# An antibody Fv against the TRAM domain of RimO

An acidic protein surface poses a chemical problem: its carboxylates are well solvated, and a binder that covers them must replace the water they lose. The site studied here, on the TRAM domain of the ribosomal protein uS12 methylthiotransferase RimO from Pasteurella multocida, mixed such groups with exposed hydrophobic side chains and an arginine. All structures and outcomes below were computed, and remain predictions untested by experiment.

Target sequence: QQKVGKVFTVLVDEVDEEGIIARSIADAPEIDGVVYIDNPNRVAVKAGQFIEVKITRADAYDLYASLIN

Starting Fv: VH: QVQLVQSGGGVVQPRRSLRLSCAASGFTFSDYDMHWVRQAPGKGLEWVAVIWDDGEKKYYADSVKGRFTVSRDNSKNTLYLQMNSLRAEDTSVYYCARDLEDTVGGRIPGFALDTWGQGTLVTVSS VL: QPVLTQPPSASGSPGQRVTISCSGSSSFLRYNEVNWYQQLPGTAPKLLIYSNNKRPSGVPDRFSGSKSGTSASLAISGLQSEDEAVYYCAATSRARLGVTVFGGGTKLTVL

Predicted structure:
């Protein structure tokens, strides 16, 4: 909740037509779960890539984010 | 009691516009994401659109993107669907639906639709 | 756009158990939760199961849901004539929060 609006670097696990699934990196231990990322402009992103995202919503376990252009 | 009451349907010609309304009562409307779902006669359910509780985000099915606009007025407890450039395939019963509110300390439920309006028929016919 | 596939029909006799399947891609179902809706003839759909296996208040425990791999399932035990309806599975994208897909629906006939 306090992370909404903040920018984090995350590691991409999966990319599909639904968006991007990522996890936190060791440098951001406060992100403990999965990061679900909207990719409406279909920016080219691959598994294993590091990307920056802005947090839009959170629940008890997971974060929801948008890509930073 | 939680209630969604719909209005604004009717018969319209192709390429014309129509605006649907969904009036909410019995709950704090501004705490809930809201959806539109449609059903063509004799067919299954098709999700149309979602709008977040604060109106910050909207998503649309590919079949309506660019033609339909979802909006809300939290001061009037009302959800809207503006339907432009209507086509015969848009003929459906249109339902508004309330998303299930996230529980304290729990996961977001994944947008389960726990309350539905009564449905409004839109017929697009030349 | 992701697709959820259901058999178009199912049937059972009163008192029996029937299951209705809902298939999707492994990645889509691995990350997204499945809901089930019941639509009785001439009525709006009703939420039956959410978050794969949870029942809203007022839904009898003879309705249950599960999800595994590429598949989700609705089970109805103690089948009753009033269970005759169309059942839809649905899933909402976590990455595109709020974007929902419905299966094609399964018409359940009680013999």
């Amino acid at each position: 909740q306090q992370k909404v609006g903040k920018v984090f670097t995350v590691l991409v696990d999966e990319v599909d037509e639904e968006g991007i699934i990522a996890r936190s990196i060791a440098d951001a231990p406060e992100i403990d779960g999965v990061v679900y990322i909207d990719n409406p402009n279909r920016v080219a992103v691959k598994a294993g890539q590091f990307i920056e995202v802005k947090i839009t919503r959170a629940d008890a376990y997971d974060l929801y984010a948008s890509l930073i252009n | 009691q939680v209630q969604l009451v719909q209005s604004g349907g009717g018969v319209v010609q192709p390429r014309r516009s129509l605006r649907l309304s969904c009036a909410a009562s019995g709950f704090t409307f501004s705490d809930y994401d809201m959806h539109w779902v449609r059903q063509a006669p004799g067919k299954g359910l098709e999700w149309v659109a979602v709008i977040w509780d604060d109106g910050e985000k909207k998503y649309y099915a590919d079949s309506v993107k660019g033609r339909f606009t979802v909006s809300r007025d939290n001061s009037k407890n009302t959800l809207y669907l503006q339907m432009n450039s209507l086509r015969a395939e848009d003929t459906s019963v249109y339902y508004c639906a309330r998303d299930l509110e996230d529980t304290v300390g729990g996961r977001i439920p994944g947008f389960a639709l726990d309350t539905w309006g009564q449905g409004t028929l839109v017929t697009v016919s030349s | 756009q992701p697709v959820l596939t259901q058999p178009p029909s199912a049937s059972g006799s009163p008192g029996q158990r029937v299951t209705i399947s809902c298939s999707g891609s492994s990645s889509f179902l691995r990350y997204n939760e499945v809901n089930w809706y019941q639509q009785l003839p001439g009525t709006a759909p009703k939420l039956l199961i959410y978050s794969n296996n949870k029942r809203p208040s007022g839904v009898p425990d003879r309705f249950s849901g599960s999800k595994s791999g590429t598949s989700a399932s609705l089970a109805i035990s103690g089948l009753q004539s009033e269970d005759e309806a169309v059942y839809y599975c649905a899933a909402t994208s976590r990455a595109r929060l709020g974007v929902t897909v419905f299966g094609g629906g399964t018409k359940l006939t009680v013999l």

Numbering runs sequentially along each chain, not by an antibody convention. Binder residues carry VH or VL, and residues without a prefix belong to the target. Each trial edited the best design so far, called the template, and was compared with it.

## Contacts with Asp38 and the target's tyrosines

Following VH Y59F, the complex was predicted to be less stable. VH Tyr59, in CDR-H2, had rested against Asp38 and hydrogen-bonded to it. Phenylalanine keeps the ring without the hydroxyl, which may have left a nonpolar group crowding a carboxylate. The variant could not be placed reliably on the target, and the edit was dropped.

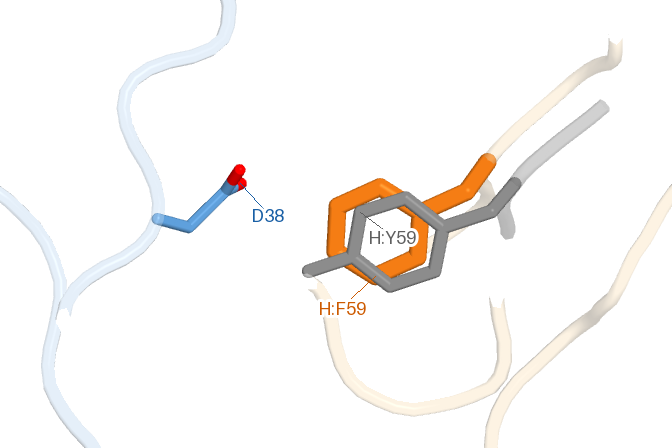
VH Y59F beside Asp38, with the old side chain in gray, the new one in orange and target residues in blue. Only one of the repeated predictions is pictured each time, with dashes for its possible hydrogen bonds; the text follows the consensus of the predictions, so the two can differ.

With VL R94D, the binder was expected to bind less avidly, so the template stood. VL Arg94, in CDR-L3, had lain against Tyr36 and Tyr64, hydrogen-bonded to Tyr64 and formed a salt bridge with Asp62. No dependable pose emerged, but aspartate is probably too short to cover those rings, and it brings negative charge to an acidic surface.

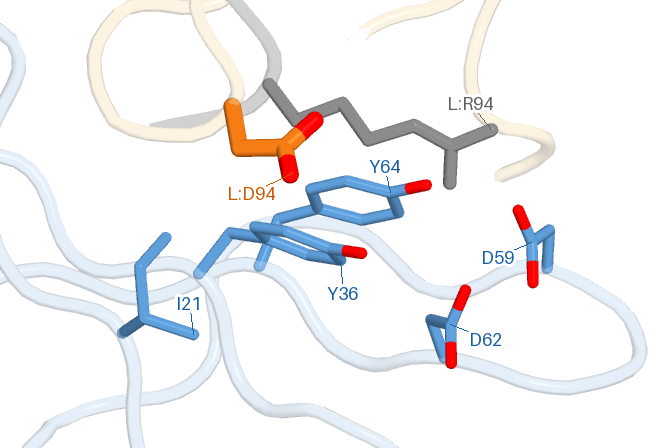
VL R94D laid onto the earlier design's pose, with Ile21, Tyr36, Asp59, Asp62 and Tyr64.

Introduced together, VL Y31F and VL S93T produced a predicted loss in binding and were discarded. VL Tyr31, in CDR-L1, had nestled against Glu14, Ile21 and Tyr36, while VL Ser93 only grazed Glu18. Either the missing hydroxyl near Glu14 or the branched threonine could have been responsible, and the uncertain pose did not distinguish them.

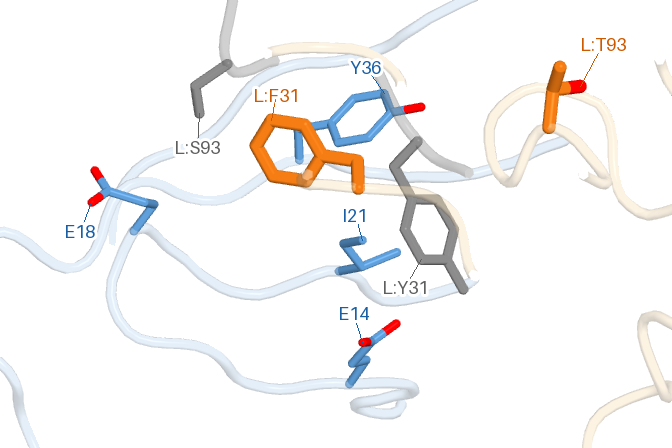
VL Y31F and VL S93T with Glu14, Glu18, Ile21 and Tyr36.

Applied as a pair, VL S93Y and VL R94F were predicted to be detrimental, and neither was kept. Phenylalanine could in principle cover the target's tyrosines, but it cannot reproduce the polar contacts of VL Arg94. The bulky tyrosine next door may also have disturbed CDR-L3. Without a trustworthy pose, the cause remained open.

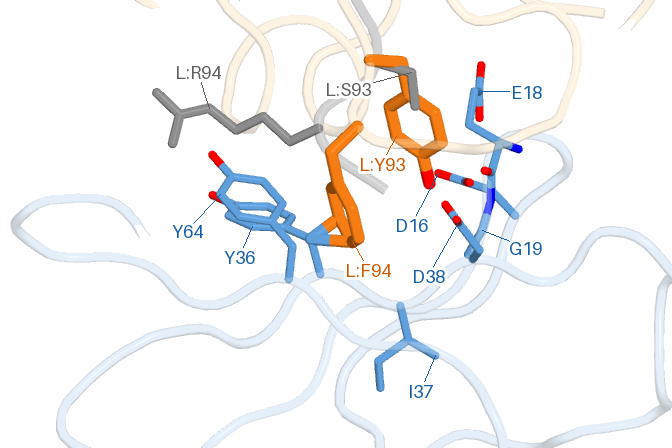
VL S93Y and VL R94F near Asp16, Glu18, Tyr36, Asp38 and Tyr64.

## The turn from Asp16 to Ile21

For modelled binding, VL S27K was neutral, leaving the template unchanged. VL Ser27, in CDR-L1, had hydrogen-bonded to Asp16, whereas the lysine leaned against that residue without forming a salt bridge. Placing positive charge near an acid was apparently not enough.

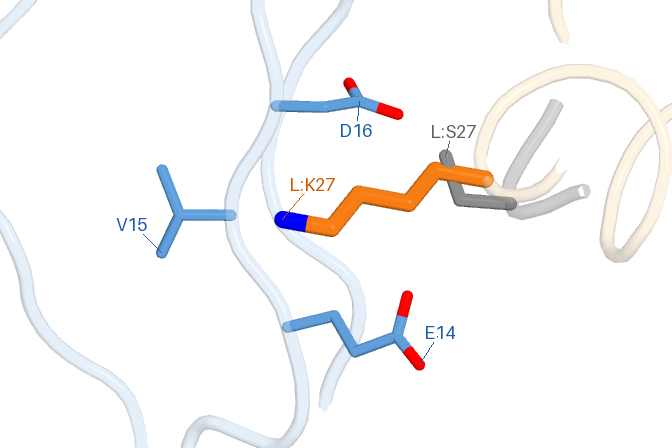
VL S27K with Glu14, Val15 and Asp16.

Following VL A95R, the complex was computed to be more stable, and this design became the template. VL Ala95, in CDR-L3, had touched Gly19 and made a backbone hydrogen bond with Asp38. Arginine stretched along Glu18, Gly19, Ile20, Ile21, Tyr36 and Ile37 and formed a salt bridge with Asp16. It probably helped by covering surface that alanine could not reach. Nearby, VL Ser93 gained a hydrogen bond to Glu18, while VL Pro2 lost touch with Glu18 and VL Ser27 with Asp16.

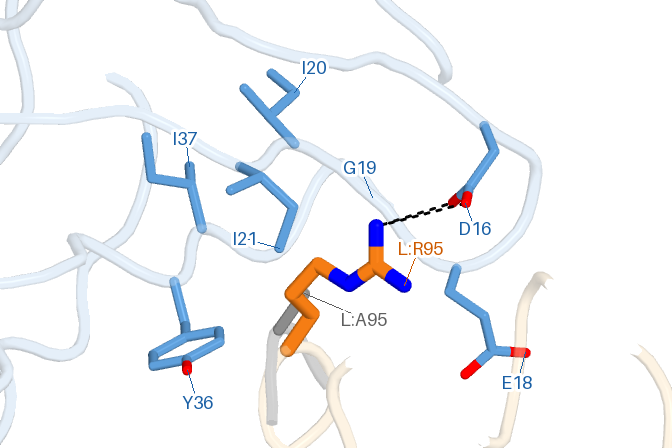
VL A95R with Asp16, Glu18, Gly19, Ile20, Ile21, Tyr36 and Ile37.

## Around Thr56, Arg57 and Asp38

With VH K57Y, the binder was expected to bind more avidly, and the edit was carried forward. VH Lys57, in CDR-H2, had merely brushed Asp38, whereas the tyrosine settled against Thr56. A ring on threonine's partly nonpolar side chain was plausibly worth more than a flexible charge with no firm partner.

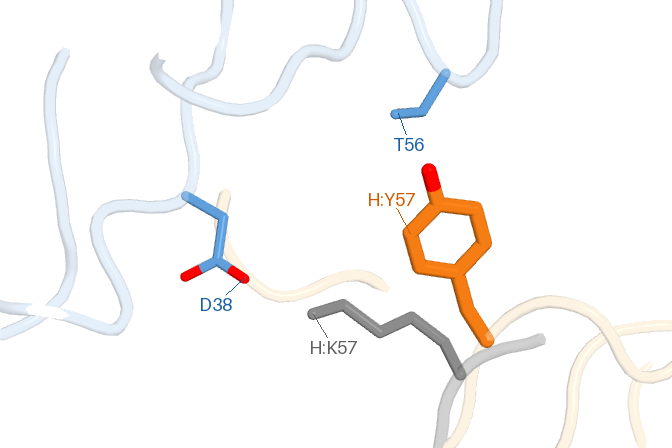
VH K57Y with Asp38 and Thr56.

Introduced into the template, VH D33R and VL R94P produced a large predicted loss in binding and were rejected. VH Asp33, in CDR-H1, had formed a salt bridge with Arg57, so arginine there would set like charges together. Proline would remove the side chain that met Tyr36 and Tyr64 and constrain the CDR-L3 backbone. The pose was unreliable, and either edit could have done the damage.

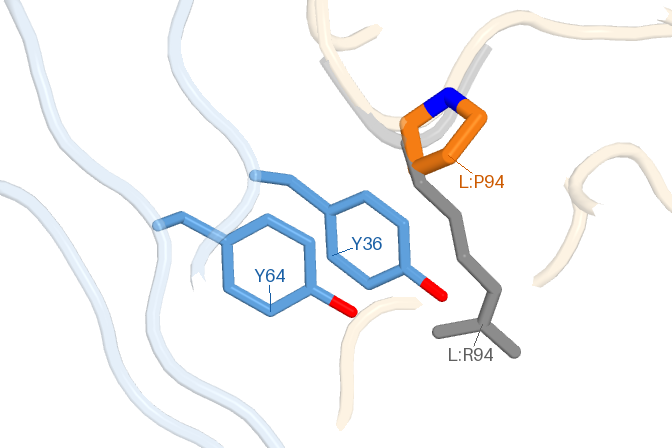
VL R94P with Tyr36 and Tyr64.

Applied to this binder, VL R96K was predicted to be neutral and was not adopted. In this template VL Arg96, in CDR-L3, lay against Asp38. Lysine formed a salt bridge there, and VL Arg94 gained packing against Tyr64. The two long, basic side chains seemed interchangeable.

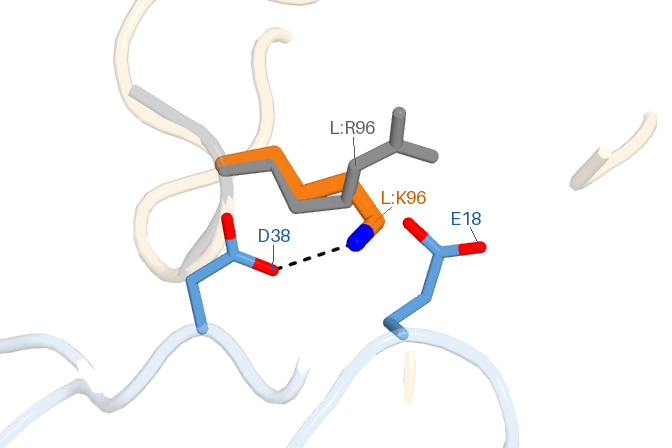
VL R96K with Glu18 and Asp38.

## CDR-H3

For predicted binding, VH G105Q was neutral, and the template stayed. VH Gly105 had skimmed Tyr61, and glutamine found no lasting partner. VH Gly106 lost its backbone hydrogen bond with Ala60, and VH Arg107 lost its contact with Tyr61 and its salt bridge with Asp62. VL Arg94 again moved against Tyr64.

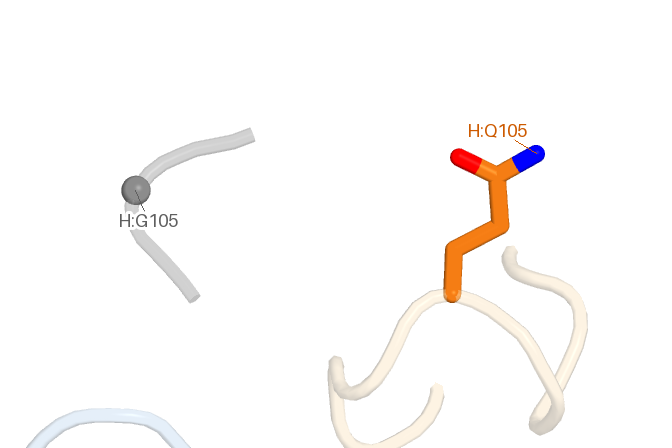
VH G105Q, with the old binder laid onto the new pose and no target residue close enough to draw.

Following VH E101F, the modelled complex was about equally stable, so the edit was set aside. Neither side chain made persistent contact with the target. Yet the same VH Gly106 and VH Arg107 contacts disappeared, and VL Arg94 made the same gain. This stretch of CDR-H3 probably contributed little net binding.

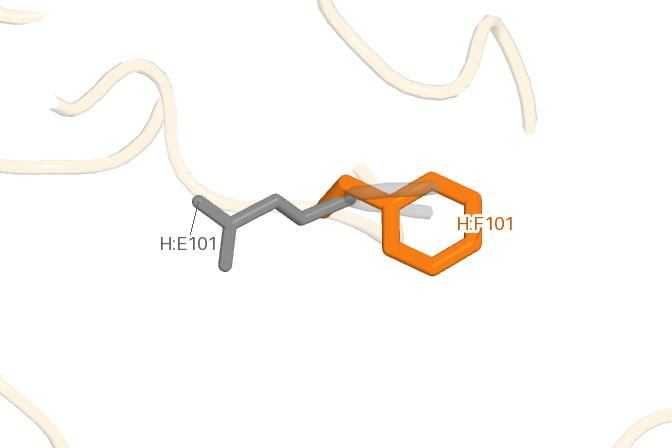
VH E101F, with no target residue close enough to draw.

## CDR-L3 and its CDR-H2 neighbor

With VL R96G, the binder was expected to bind far less avidly, and the template was retained. Glycine gave up the contact with Asp38, which also lost its hydrogen bond to VH Tyr59 and a backbone bond it had with VL Arg95 in this template. VL Leu97 came away from Arg57. New contacts from VL Asn32 and VL Arg95 to Glu18, and from VL Arg94 to Tyr64, did not compensate. Since lysine had been tolerated, the loop probably needed a long basic side chain here, or could not afford glycine's flexibility.

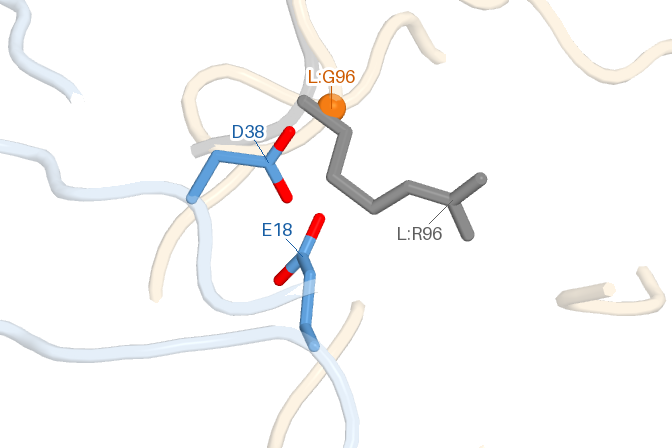
VL R96G with Glu18 and Asp38.

Introduced into the template, VH Y59G produced no net change in predicted binding and was not kept. The contacts with Asp38 at this position vanished, as did the packing of VH Tyr57 against Thr56 and VH Ile108 against Tyr64. The tyrosine's hydrogen bond was therefore dispensable here. Phenylalanine may have fared worse because a bare ring beside a carboxylate costs more than a gap open to water, although it was tried on an earlier template.

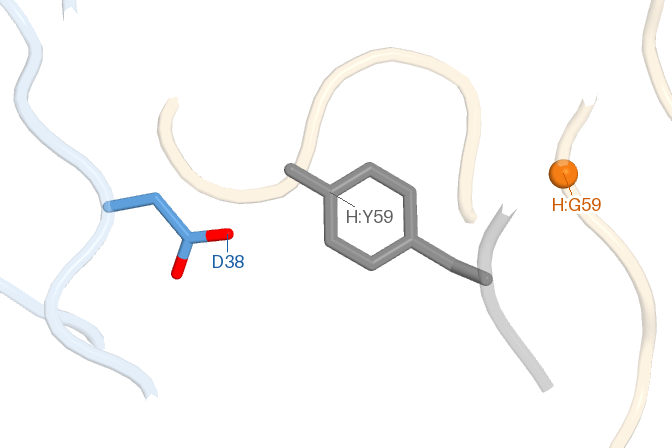
VH Y59G with Asp38.

Applied to this binder, VL R95Y was predicted to be neutral, and arginine stayed. Tyrosine covered the same surface and replaced the salt bridge to Asp16 with a hydrogen bond. The backbone bond to Asp38 was lost, as was the bond from VL Ser93 to Glu18. Arginine's advantage over alanine thus seemed to come from size and a polar tip more than from charge.

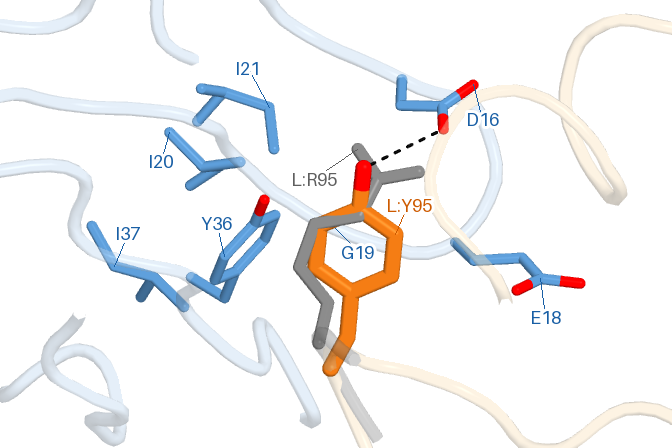
VL R95Y with Asp16, Glu18, Gly19, Ile20, Ile21, Tyr36 and Ile37.

## The flank formed by Arg57 and Tyr64

For computed binding, VL L97I was neutral, so the template was unchanged. Both isomers sat against Arg57 and Tyr64, although VL Arg95 lost its backbone bond to Asp38. This spot appeared to accept aliphatic bulk with either branching pattern.

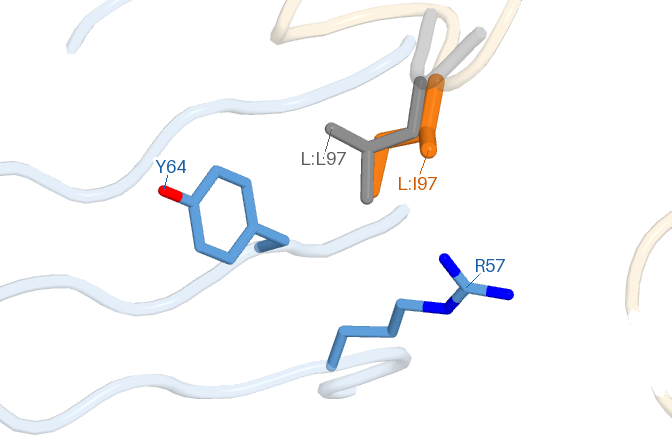
VL L97I with Arg57 and Tyr64.

Following VH W52F and VH I108V together, the complex was predicted to be more stable, and both edits were kept. In CDR-H2, VH Trp52 had covered Thr56 and Arg57, while phenylalanine touched only Arg57. In CDR-H3, valine retained the contact of VH Ile108 with Tyr64 but gave up the packing and backbone hydrogen bond with Asp59. VL Arg94 gained packing against Tyr64, while VH Arg107 left Tyr61 and VL Ser93 lost its bond to Glu18. These mostly lost contacts did not explain the improvement, and neither edit could be credited alone.

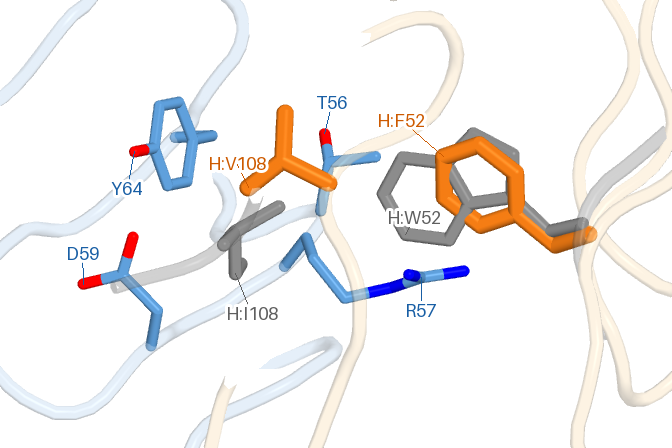
VH W52F and VH I108V with Thr56, Arg57, Asp59 and Tyr64, the old binder laid onto the new pose.

## The whole interface

The best design carried VL A95R, VH K57Y, VH W52F and VH I108V. It was predicted to bind far better than the starting Fv, with moderate confidence in the modelled interface.

Final Fv: VH: QVQLVQSGGGVVQPRRSLRLSCAASGFTFSDYDMHWVRQAPGKGLEWVAVIFDDGEYKYYADSVKGRFTVSRDNSKNTLYLQMNSLRAEDTSVYYCARDLEDTVGGRVPGFALDTWGQGTLVTVSS VL: QPVLTQPPSASGSPGQRVTISCSGSSSFLRYNEVNWYQQLPGTAPKLLIYSNNKRPSGVPDRFSGSKSGTSASLAISGLQSEDEAVYYCAATSRRRLGVTVFGGGTKLTVL

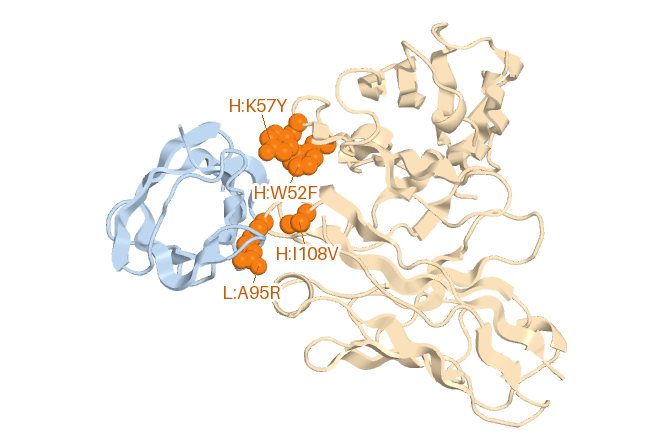
The final complex, with the target in pale blue, the binder in pale orange and side chains that differ from the start as orange spheres.

The predictions favored an interface centered on CDR-L3: arginine at VL 94 across Tyr36 and Tyr64, a large polar-tipped residue at VL 95 reaching Asp16, arginine or lysine at VL 96 near Asp38, and leucine or isoleucine at VL 97. They also favored tyrosine at VH 57 against Thr56, and VH Phe52 together with VH Val108. VH Asp33 and VH Asp53 paired with Arg57, while VL Arg30 and VL Tyr31 met Glu14, although none of these was tested alone.

The models argued against glycine at VL 96, aspartate at VL 94 and phenylalanine at VH 59, and less conclusively against reversing the charge at VH 33 or removing the hydroxyl at VL 31. On this acidic target, they favored side chains that covered surface while offering polar partners to nearby carboxylates over simply adding positive charge.